Substitutions in a minibinder directed at an (S)-ureidoglycine aminohydrolase cupin domain-containing protein

Target, the cupin domain-containing protein from Pseudomonadota: MNRHWTNGIAAFSATLMCVALSPVAAHAQAEVIKPIKITKPEINGSIFQRKGAVHEKKDGNATTDVVTFTSKDGGYQTGLYQSGPLHEVTKDYPYNEFLYFISGGVTLTSTDGSVMIVHAGEGVTIPRGWSGTYDTKGYTKLYVTYNPDDVKK

Starting design, a minibinder of 66 residues: SLLEEVEAAREEFRDSPRREPAERHLERIEEEIRAGDFEQALMYARFFVRRFGAGFRLRRRLRDAV

Folding the sequences together gives this model.
Amino acid sequence: MNRHWTNGIAAFSATLMCVALSPVAAHAQAEVIKPIKITKPEINGSIFQRKGAVHEKKDGNATTDVVTFTSKDGGYQTGLYQSGPLHEVTKDYPYNEFLYFISGGVTLTSTDGSVMIVHAGEGVTIPRGWSGTYDTKGYTKLYVTYNPDDVKK
Amino acid sequence: SLLEEVEAAREEFRDSPRREPAERHLERIEEEIRAGDFEQALMYARFFVRRFGAGFRLRRRLRDAV
Repeated sequence: MNRHWTNGIAAFSATLMCVALSPVAAHAQAEVIKPIKITKPEINGSIFQRKGAVHEKKDGNATTDVVTFTSKDGGYQTGLYQSGPLHEVTKDYPYNEFLYFISGGVTLTSTDGSVMIVHAGEGVTIPRGWSGTYDTKGYTKLYVTYNPDDVKK
Repeated sequence: SLLEEVEAAREEFRDSPRREPAERHLERIEEEIRAGDFEQALMYARFFVRRFGAGFRLRRRLRDAV
């Protein structure tokens, strides 16, 4: 099918339209950076069925980790995590991690014996270097982590 | 051996632009393995899997060793 782009009539329109269309076409191919949402159904558990979810079994307990975003430089991550009951001893926590508990909760006992209980609807930051115990009857949490050592050069 | 699994994970990143941050994590895992603290090594291996999407065999082997 032969289009008549040669420009008897189109010289008037085509000059301006070609200029206008070229920037629009190039702009339409550019990738736009967009926000990343976690929806209410996802927060309520549907996200854990996603392809790429990392499932692990530990002493009869199942955990699932879903990373929802990793920054281009590698230092910043967000995600969702669920766990059944567990008791875990932690030495020198490797990240600054903000946690918000959607359901369940956790008891954190630091090495000096201080106890903090975090319930559903509450948030807590575990700073890099924390040591203690992490006790739960099960939970779902949102997390945000930052580790400057993970930033690629 | 567990140290061979660390080397296998290290090889996954040989040509990666993320080789340097991955190496820092793997050095810490290796340090804990050499100290015989397999629970601590496993904790770092779990974070490695989350961070890099790699090292699943290393994590499994460490889990079996605990």

The site comprised target strands and their adjoining loops. On binder helix 3, Met43, Tyr44 and Phe47 lay along the target segment from Thr90 to Tyr95, while binder Arg46, Arg50 and Arg51 paired with acidic target side chains. Helix 2 reached target Lys91, Asp92, Asp149 and Asp150, and helix 4 met target Val54 and Glu56.

All structures and effects described here were predicted, and none was measured. Each round was compared with the working design, meaning the best design up to that point. Residues belong to the binder unless assigned to the target.

Round 1. Gln40Arg+Met43Tyr changed two residues of helix 3. Gln40 had rested against target Lys91 and hydrogen-bonded to its backbone, and Met43 had contacted target Thr90. The pair was predicted to weaken affinity greatly and was dropped. No reliable pose emerged, so contacts could not explain the loss, and neither substitution could be singled out.

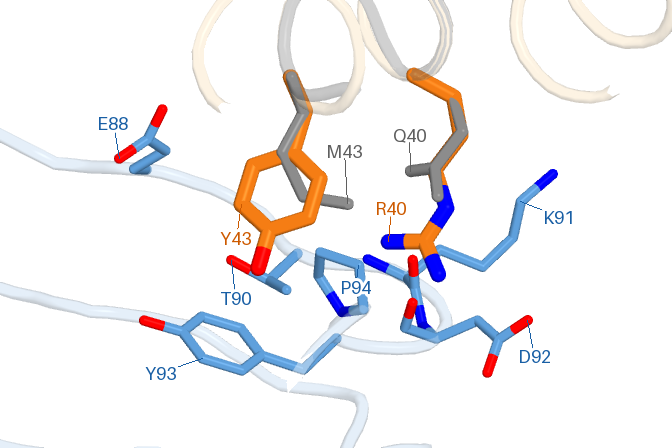
Gln40Arg+Met43Tyr laid onto the earlier pose, with old side chains in gray, new ones in orange and target residues, including Thr90, Lys91 and Tyr93, in blue. Dashes in these pictures mark polar contacts in a single prediction; the text goes by what most predictions agree on, which may be fewer bonds.

Round 2. Pro17Thr replaced a loop proline that had only grazed target Lys152. The calculation flagged a large affinity loss, and the starting design was retained. The variant could not be placed with confidence. Because proline restricts the backbone, it may have mattered more for shaping the loop before helix 2 than for touching the target.

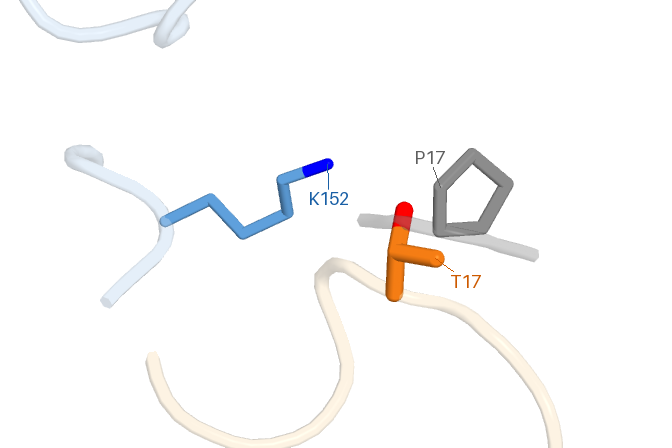
Pro17Thr beside target Lys152.

Round 3. Met43Phe exchanged the flexible side chain lying against target Thr90 for an aromatic one. In silico, it raised affinity, and the variant became the working design. Phe43 contacted target Glu88, Thr90, Tyr93 and Pro94, suggesting that the ring covered this patch more fully than methionine had. Nearby, Arg46 gained a salt bridge to target Glu88, while Arg63 took over its packing against target Glu56 and Lys58.

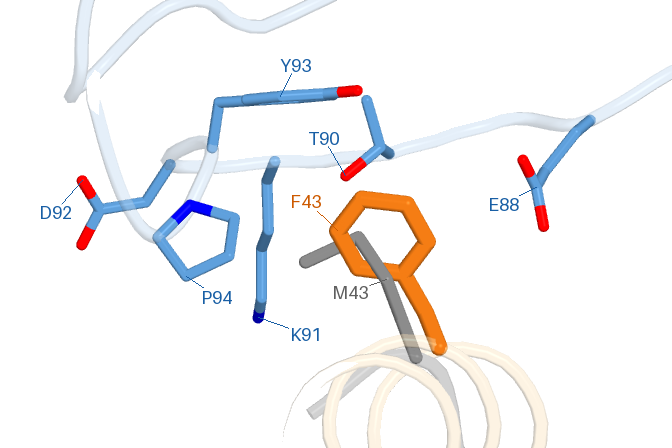
Met43Phe with target Glu88, Thr90, Tyr93 and Pro94.

Round 4. Pro17Trp+Pro21Glu replaced the loop proline near target Lys152 and the helix 2 proline resting on target Asp150. Predicted affinity fell steeply, and neither substitution was kept. There was no dependable pose to inspect. The loss of Pro17 might have sufficed, as in round 2, although a glutamate beside target Asp150 could also have been repelled.

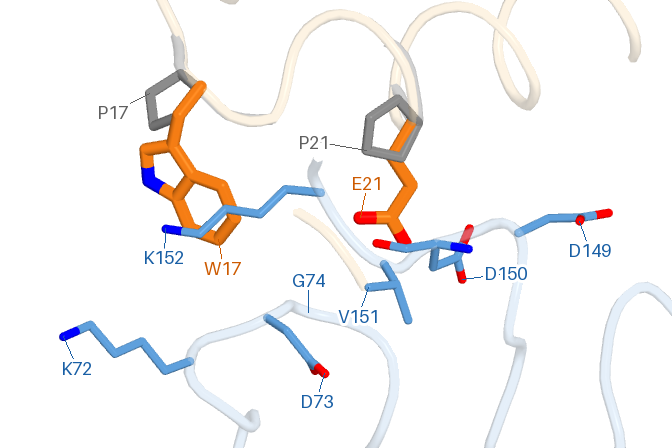
Pro17Trp+Pro21Glu laid onto the earlier pose, near target Gly74, Asp150 and Lys152.

Round 5. Arg18Lys+Arg51Lys exchanged two arginines for lysines. Loop residue Arg18 had brushed target Gly74 and Lys152, whereas Arg51, on helix 3, had engaged target Gln77, Tyr95 and Thr145 and formed a salt bridge with target Asp150. Modelling flagged a large affinity loss, and the pair was discarded. The binding mode was unresolved. Since charge was conserved, arginine's reach or its flat, hydrogen-bonding guanidinium group probably mattered at one or both positions.

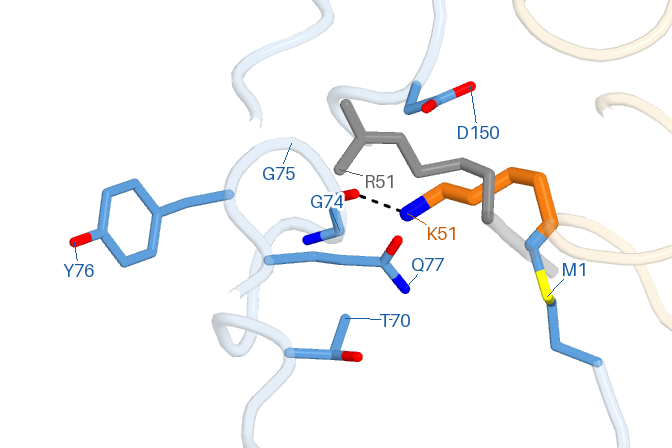
Arg51Lys with target Gly74, Gly75, Gln77 and Asp150.

Round 6. Tyr44Glu+Val66Trp altered helix 3 and the C-terminus. Tyr44 had hydrogen-bonded to the backbone of target Lys91 and Asp92 and leaned on target Pro94, while Val66 had contacted target Lys58. In silico, the pair lowered affinity sharply and was rejected. No trustworthy complex was obtained. A carboxylate near target Asp92 was a plausible liability, but its effect was not separated from that of the bulky tryptophan.

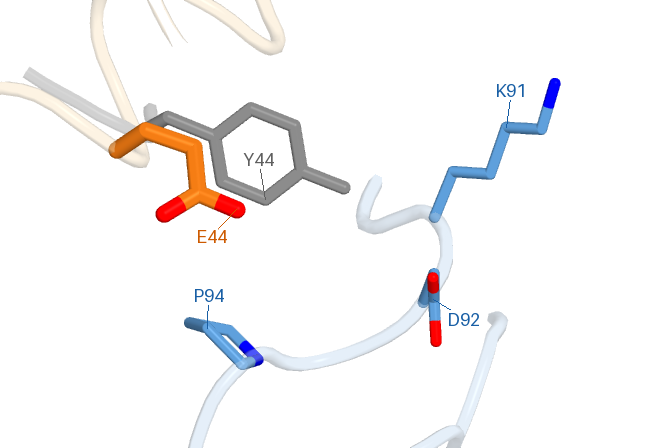
Tyr44Glu with target Lys91, Asp92 and Pro94.

Round 7. Arg63Ser+Ala65Leu modified the end of helix 4, where Arg63 had lain against target Glu56 and Lys58 and Ala65 had made no lasting contact. The pair was predicted to improve affinity and joined Phe43 in the working design. Ser63 formed a backbone hydrogen bond with target Lys58, Leu65 stayed off the interface, and Arg51 lost its backbone hydrogen bond with target Gln77. Removing a positive charge beside the lysine may have helped, though an indirect contribution from leucine remained possible.

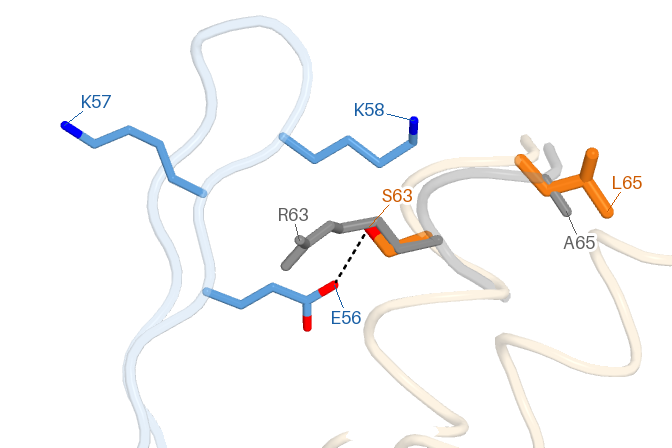
Arg63Ser+Ala65Leu with target Glu56, Lys57 and Lys58.

Round 8. Glu32Leu+Asp37Tyr replaced two acidic residues near target Lys91, which Glu32 had skimmed from helix 2 and Asp37 had held in a salt bridge from the following loop. A large affinity loss was flagged in the prediction, and the pair was set aside. The variant had no reliable placement. Reduced attraction to the lysine was one possible cause.

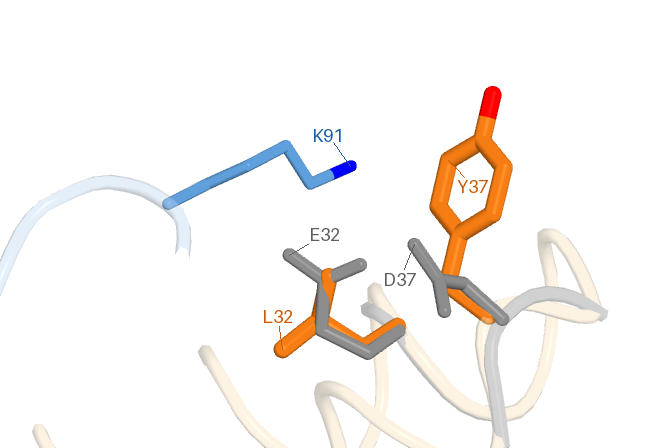
Glu32Leu+Asp37Tyr laid onto the earlier pose, beside target Lys91.

Round 9. Tyr44Arg alone replaced the tyrosine that had bonded to the backbone of target Lys91 and Asp92 and touched target Pro94. In silico, affinity dropped greatly, so Tyr44 stayed. No convincing pose was found. Arginine can also donate hydrogen bonds, so the site seemed to prefer a donor that was neutral and held in position by a rigid ring.

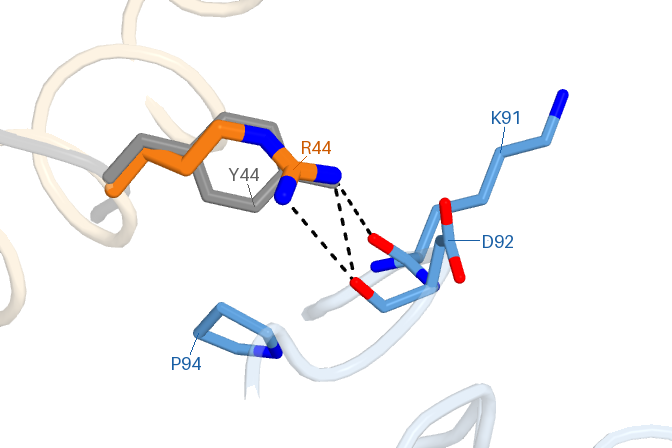
Tyr44Arg with target Lys91, Asp92 and Pro94.

Round 10. Arg59Ile+Val66Leu changed the helix 4 arginine paired with target Glu56 and the terminal valine lying on target Lys58. Affinity was predicted to weaken greatly, and the working design stood. Ile59 still touched target Glu56 but could not form a salt bridge, Leu66 merely grazed target Asp59, and Ser63 lost its hydrogen bond. The missing ion pair was a likely contributor, alongside the disturbed C-terminal contacts.

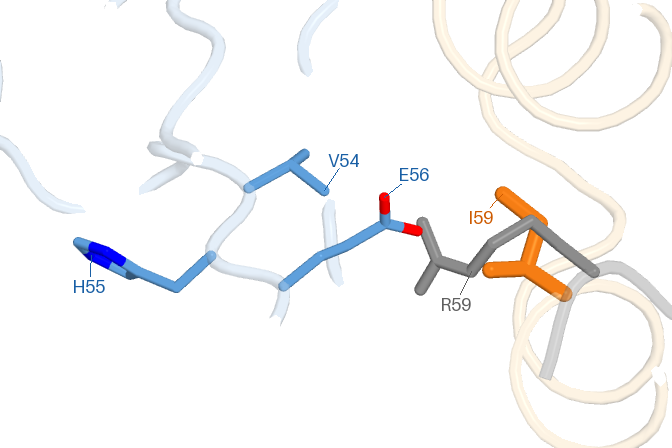
Arg59Ile with target Val54, His55 and Glu56.

Round 11. Arg18Pro+Asp37Ser altered two loops. Arg18 had by then formed a hydrogen bond to the backbone of target Gly74, and Asp37 still paired with target Lys91. The calculation flagged an affinity loss, and neither was adopted. Both new residues lacked steady target contacts, and Arg51 traded its bond to target Thr145 for one to the backbone of target Gly74. The lost polar links probably outweighed new packing between Val49 and target Val54.

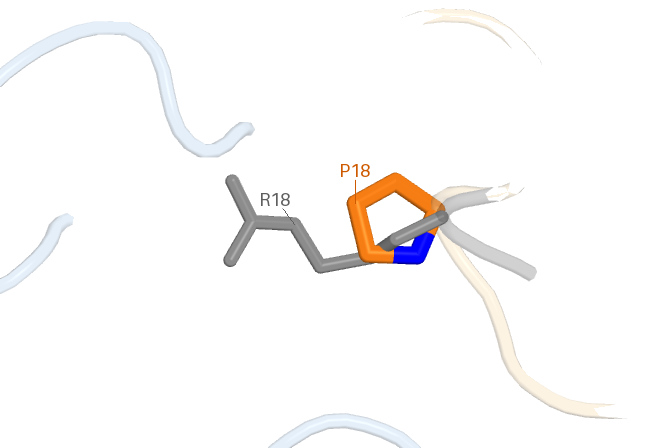
Arg18Pro with the old binder laid onto the new pose and no target residue close enough to be drawn.

Round 12. Arg24Lys+Arg34Ile changed helix 2. Arg24 had lain against target Asp149 and bonded to its backbone, while Arg34 had no stable target partner. In silico, affinity was essentially unaltered, and the pair was not carried forward. Lys24 formed a salt bridge with target Asp149, which may have compensated for the lost hydrogen bond, and Ile34 remained out of contact.

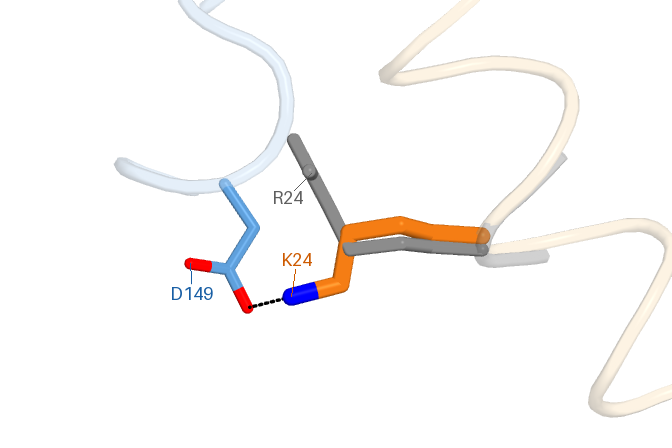
Arg24Lys beside target Asp149.

Round 13. Gln40Arg+Arg51Ser replaced the glutamine at target Lys91 and the arginine that had engaged target Gln77, Tyr95, Thr145 and Asp150. The pair was predicted to weaken affinity severely and was dropped. Ser51 made only a hydrogen bond to target Asp150. Arg40 kept the bond to the backbone of target Lys91, but Asp37 lost its salt bridge and Tyr44 its bond to target Asp92. Either disrupted region could have contributed.

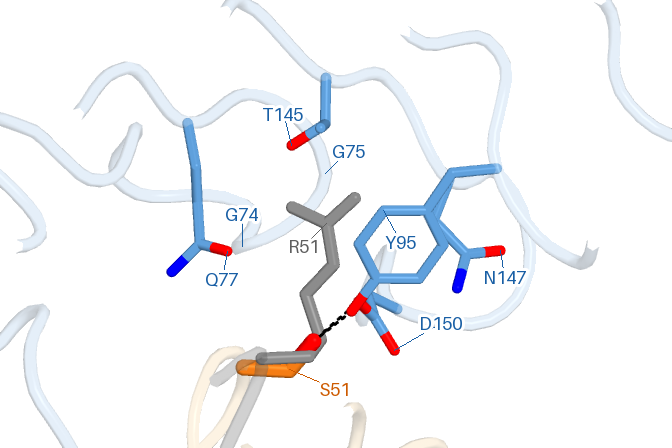
Arg51Ser with target Gln77, Tyr95, Thr145 and Asp150.

Round 14. Glu39Arg+Phe52Leu changed two helix 3 residues, of which Glu39 had made no persistent contact and Phe52 had just reached target Asp150. Modelling flagged an affinity gain, and both entered the working design. Arg39 and Leu52 touched the target no more than their predecessors had. Arg51 replaced Arg18 in bonding to the backbone of target Gly74, Arg50 no longer sat near the like charge of target Lys141, and Tyr44 lost its packing against target Pro94. These indirect shifts did not clearly explain the gain.

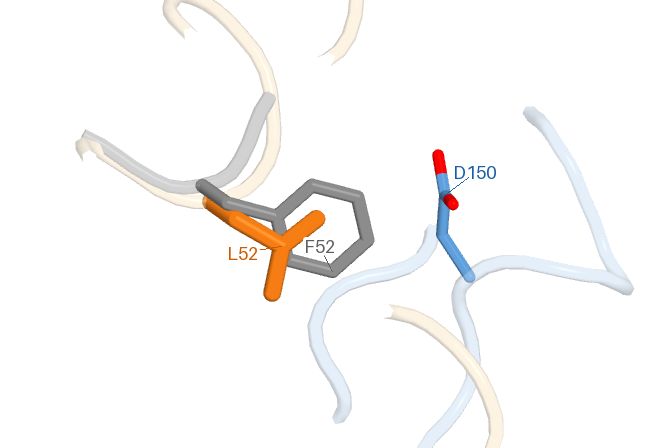
Phe52Leu beside target Asp150.

Round 15. Tyr44Asn+Val66Tyr replaced the tyrosine bonded to the backbone of target Lys91 and Asp92, together with a valine that now only brushed target Lys58. In silico, affinity was much lower, and the pair was rejected. Asn44 and Tyr66 made only glancing contacts, with target Pro94 and Asp59 respectively, and Arg50 lost its hydrogen bond to target Tyr143. Asparagine was probably too short to reach the target backbone, although the terminal substitution may have added to the loss.

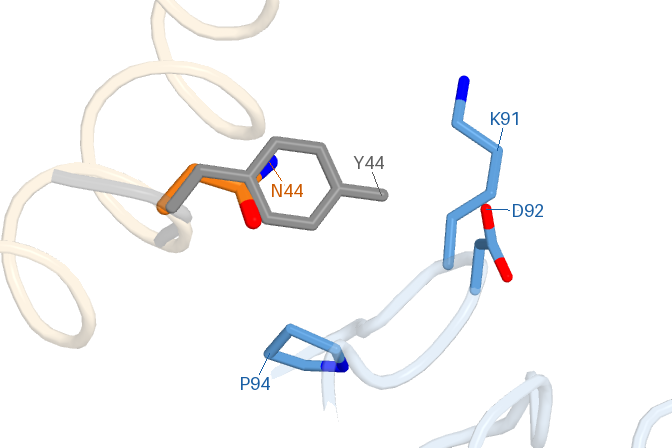
Tyr44Asn with target Lys91, Asp92 and Pro94.

Round 16. Glu20Ile replaced a helix 2 glutamate in marginal contact with target Lys153. It was predicted to leave affinity about as it was and was not retained. Ile20 had no steady partner, while Arg18 gained a hydrogen bond to the backbone of target Asp150. Position 20 appeared too peripheral to matter much.

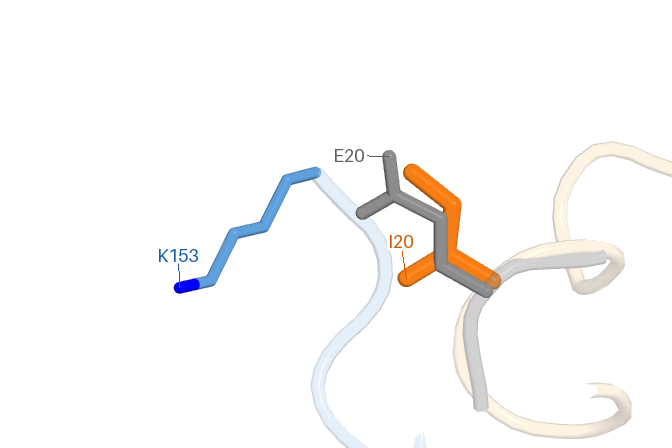
Glu20Ile beside target Lys153.

Round 17. Glu20Ala+Gln40Arg changed the same glutamate near target Lys153 and the glutamine bonded to the backbone of target Lys91. The prediction flagged an affinity loss, leaving the working design unchanged. Ala20 remained marginal, and Arg40 touched target Lys91 without the hydrogen bond. Salt bridges from Arg28 to target Asp92 and from Asp37 to target Lys91 disappeared. As in round 13, an arginine beside the lysine may have unsettled its pairing, although Gln40Arg was never tested alone.

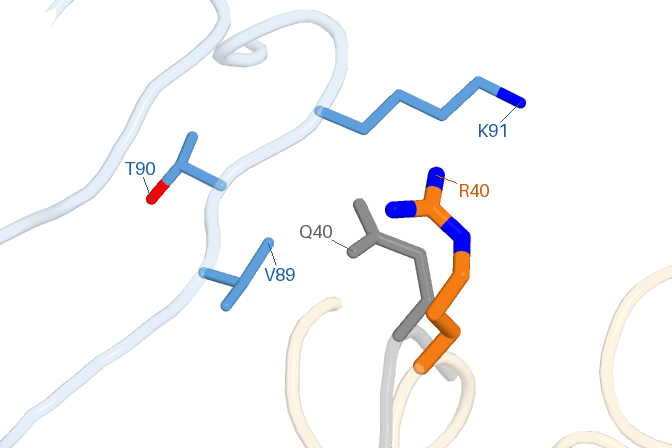
Gln40Arg with target Val89, Thr90 and Lys91.

Round 18. Arg24Asp+Glu32Asp placed two aspartates on helix 2, where Arg24 had bonded to the backbone of target Asp149 and Glu32 had grazed target Lys91. In silico, the pair lowered affinity greatly and was discarded. Asp24 scarcely reached target Asp149, and Asp32 made no steady contact. Since lysine had been tolerated at position 24, charge reversal opposite an acidic residue was the likelier cause.

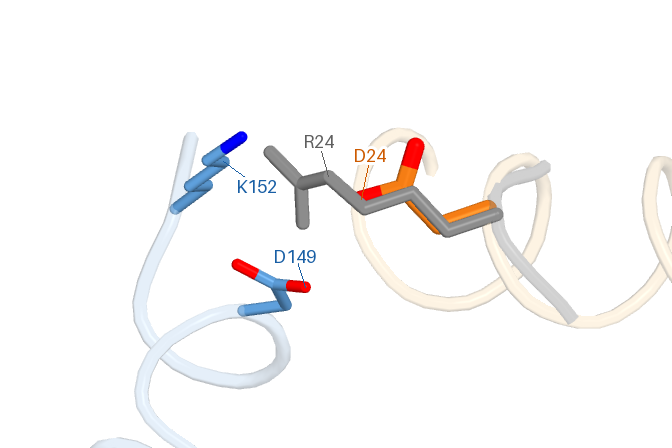
Arg24Asp with target Asp149 and Lys152.

Round 19. Arg18His+Tyr44Arg replaced an arginine lying near the like charge of target Lys152 and the tyrosine bonded to target Lys91 and Asp92. Predicted affinity was far weaker, and the pair was not kept. No reliable complex emerged. Any relief of repulsion at position 18 apparently failed to offset Tyr44Arg, which had been damaging by itself in round 9.

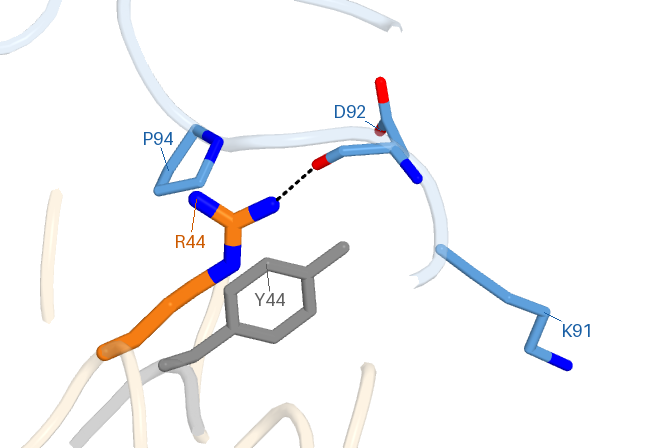
Tyr44Arg near target Lys91, Asp92 and Pro94.

The best design overall was that of round 14, which carried Glu39Arg+Met43Phe+Phe52Leu+Arg63Ser+Ala65Leu. It was predicted to bind far better than the starting design, and its interface was modelled with confidence.

Final sequence: SLLEEVEAAREEFRDSPRREPAERHLERIEEEIRAGDFRQALFYARFFVRRLGAGFRLRRRLSDLV

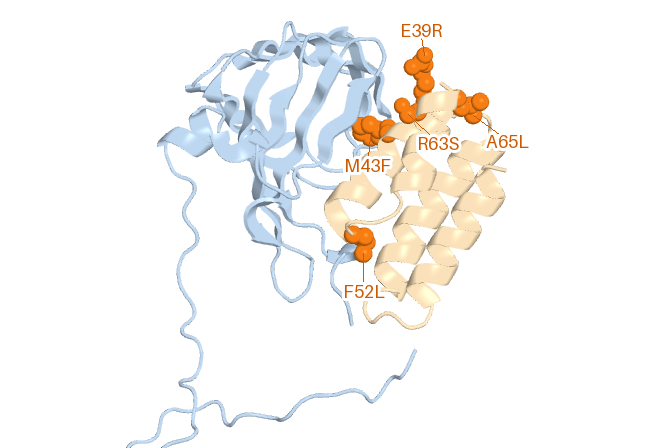
The final complex, with the target in pale blue, the binder in pale orange and side chains differing from the start as orange spheres.

Taken together, the predictions favored a binder whose helix 3 presented aromatic residues and arginines. Phe43 and Phe47 together covered target Thr90, Tyr93, Pro94 and Tyr95, and Met43Phe was the only gain traceable to a single substitution. Tyrosine at 44 and glutamine at 40 supplied neutral hydrogen bonds to the target backbone. Arg51 combined a salt bridge to target Asp150 with surrounding hydrogen bonds. Arg46 paired with target Glu56, and Arg50 with target Asp65 and Glu97, although these two arginines, like Phe47, were never varied.

Around this center, the predictions favored complementary charges: arginine or lysine at 24 for target Asp149, aspartate at 37 for target Lys91, and arginine at 59 for target Glu56. They also favored proline at 17, Ser63 together with Leu65, and Arg39 together with Leu52. The clearest substitutions to avoid were Pro17Thr and Tyr44Arg. On evidence from paired substitutions only, the predictions also disfavored glutamate or asparagine at 44, arginine at 40, shorter side chains at 51, an acid at 24, and removal of the charges at 37 and 59.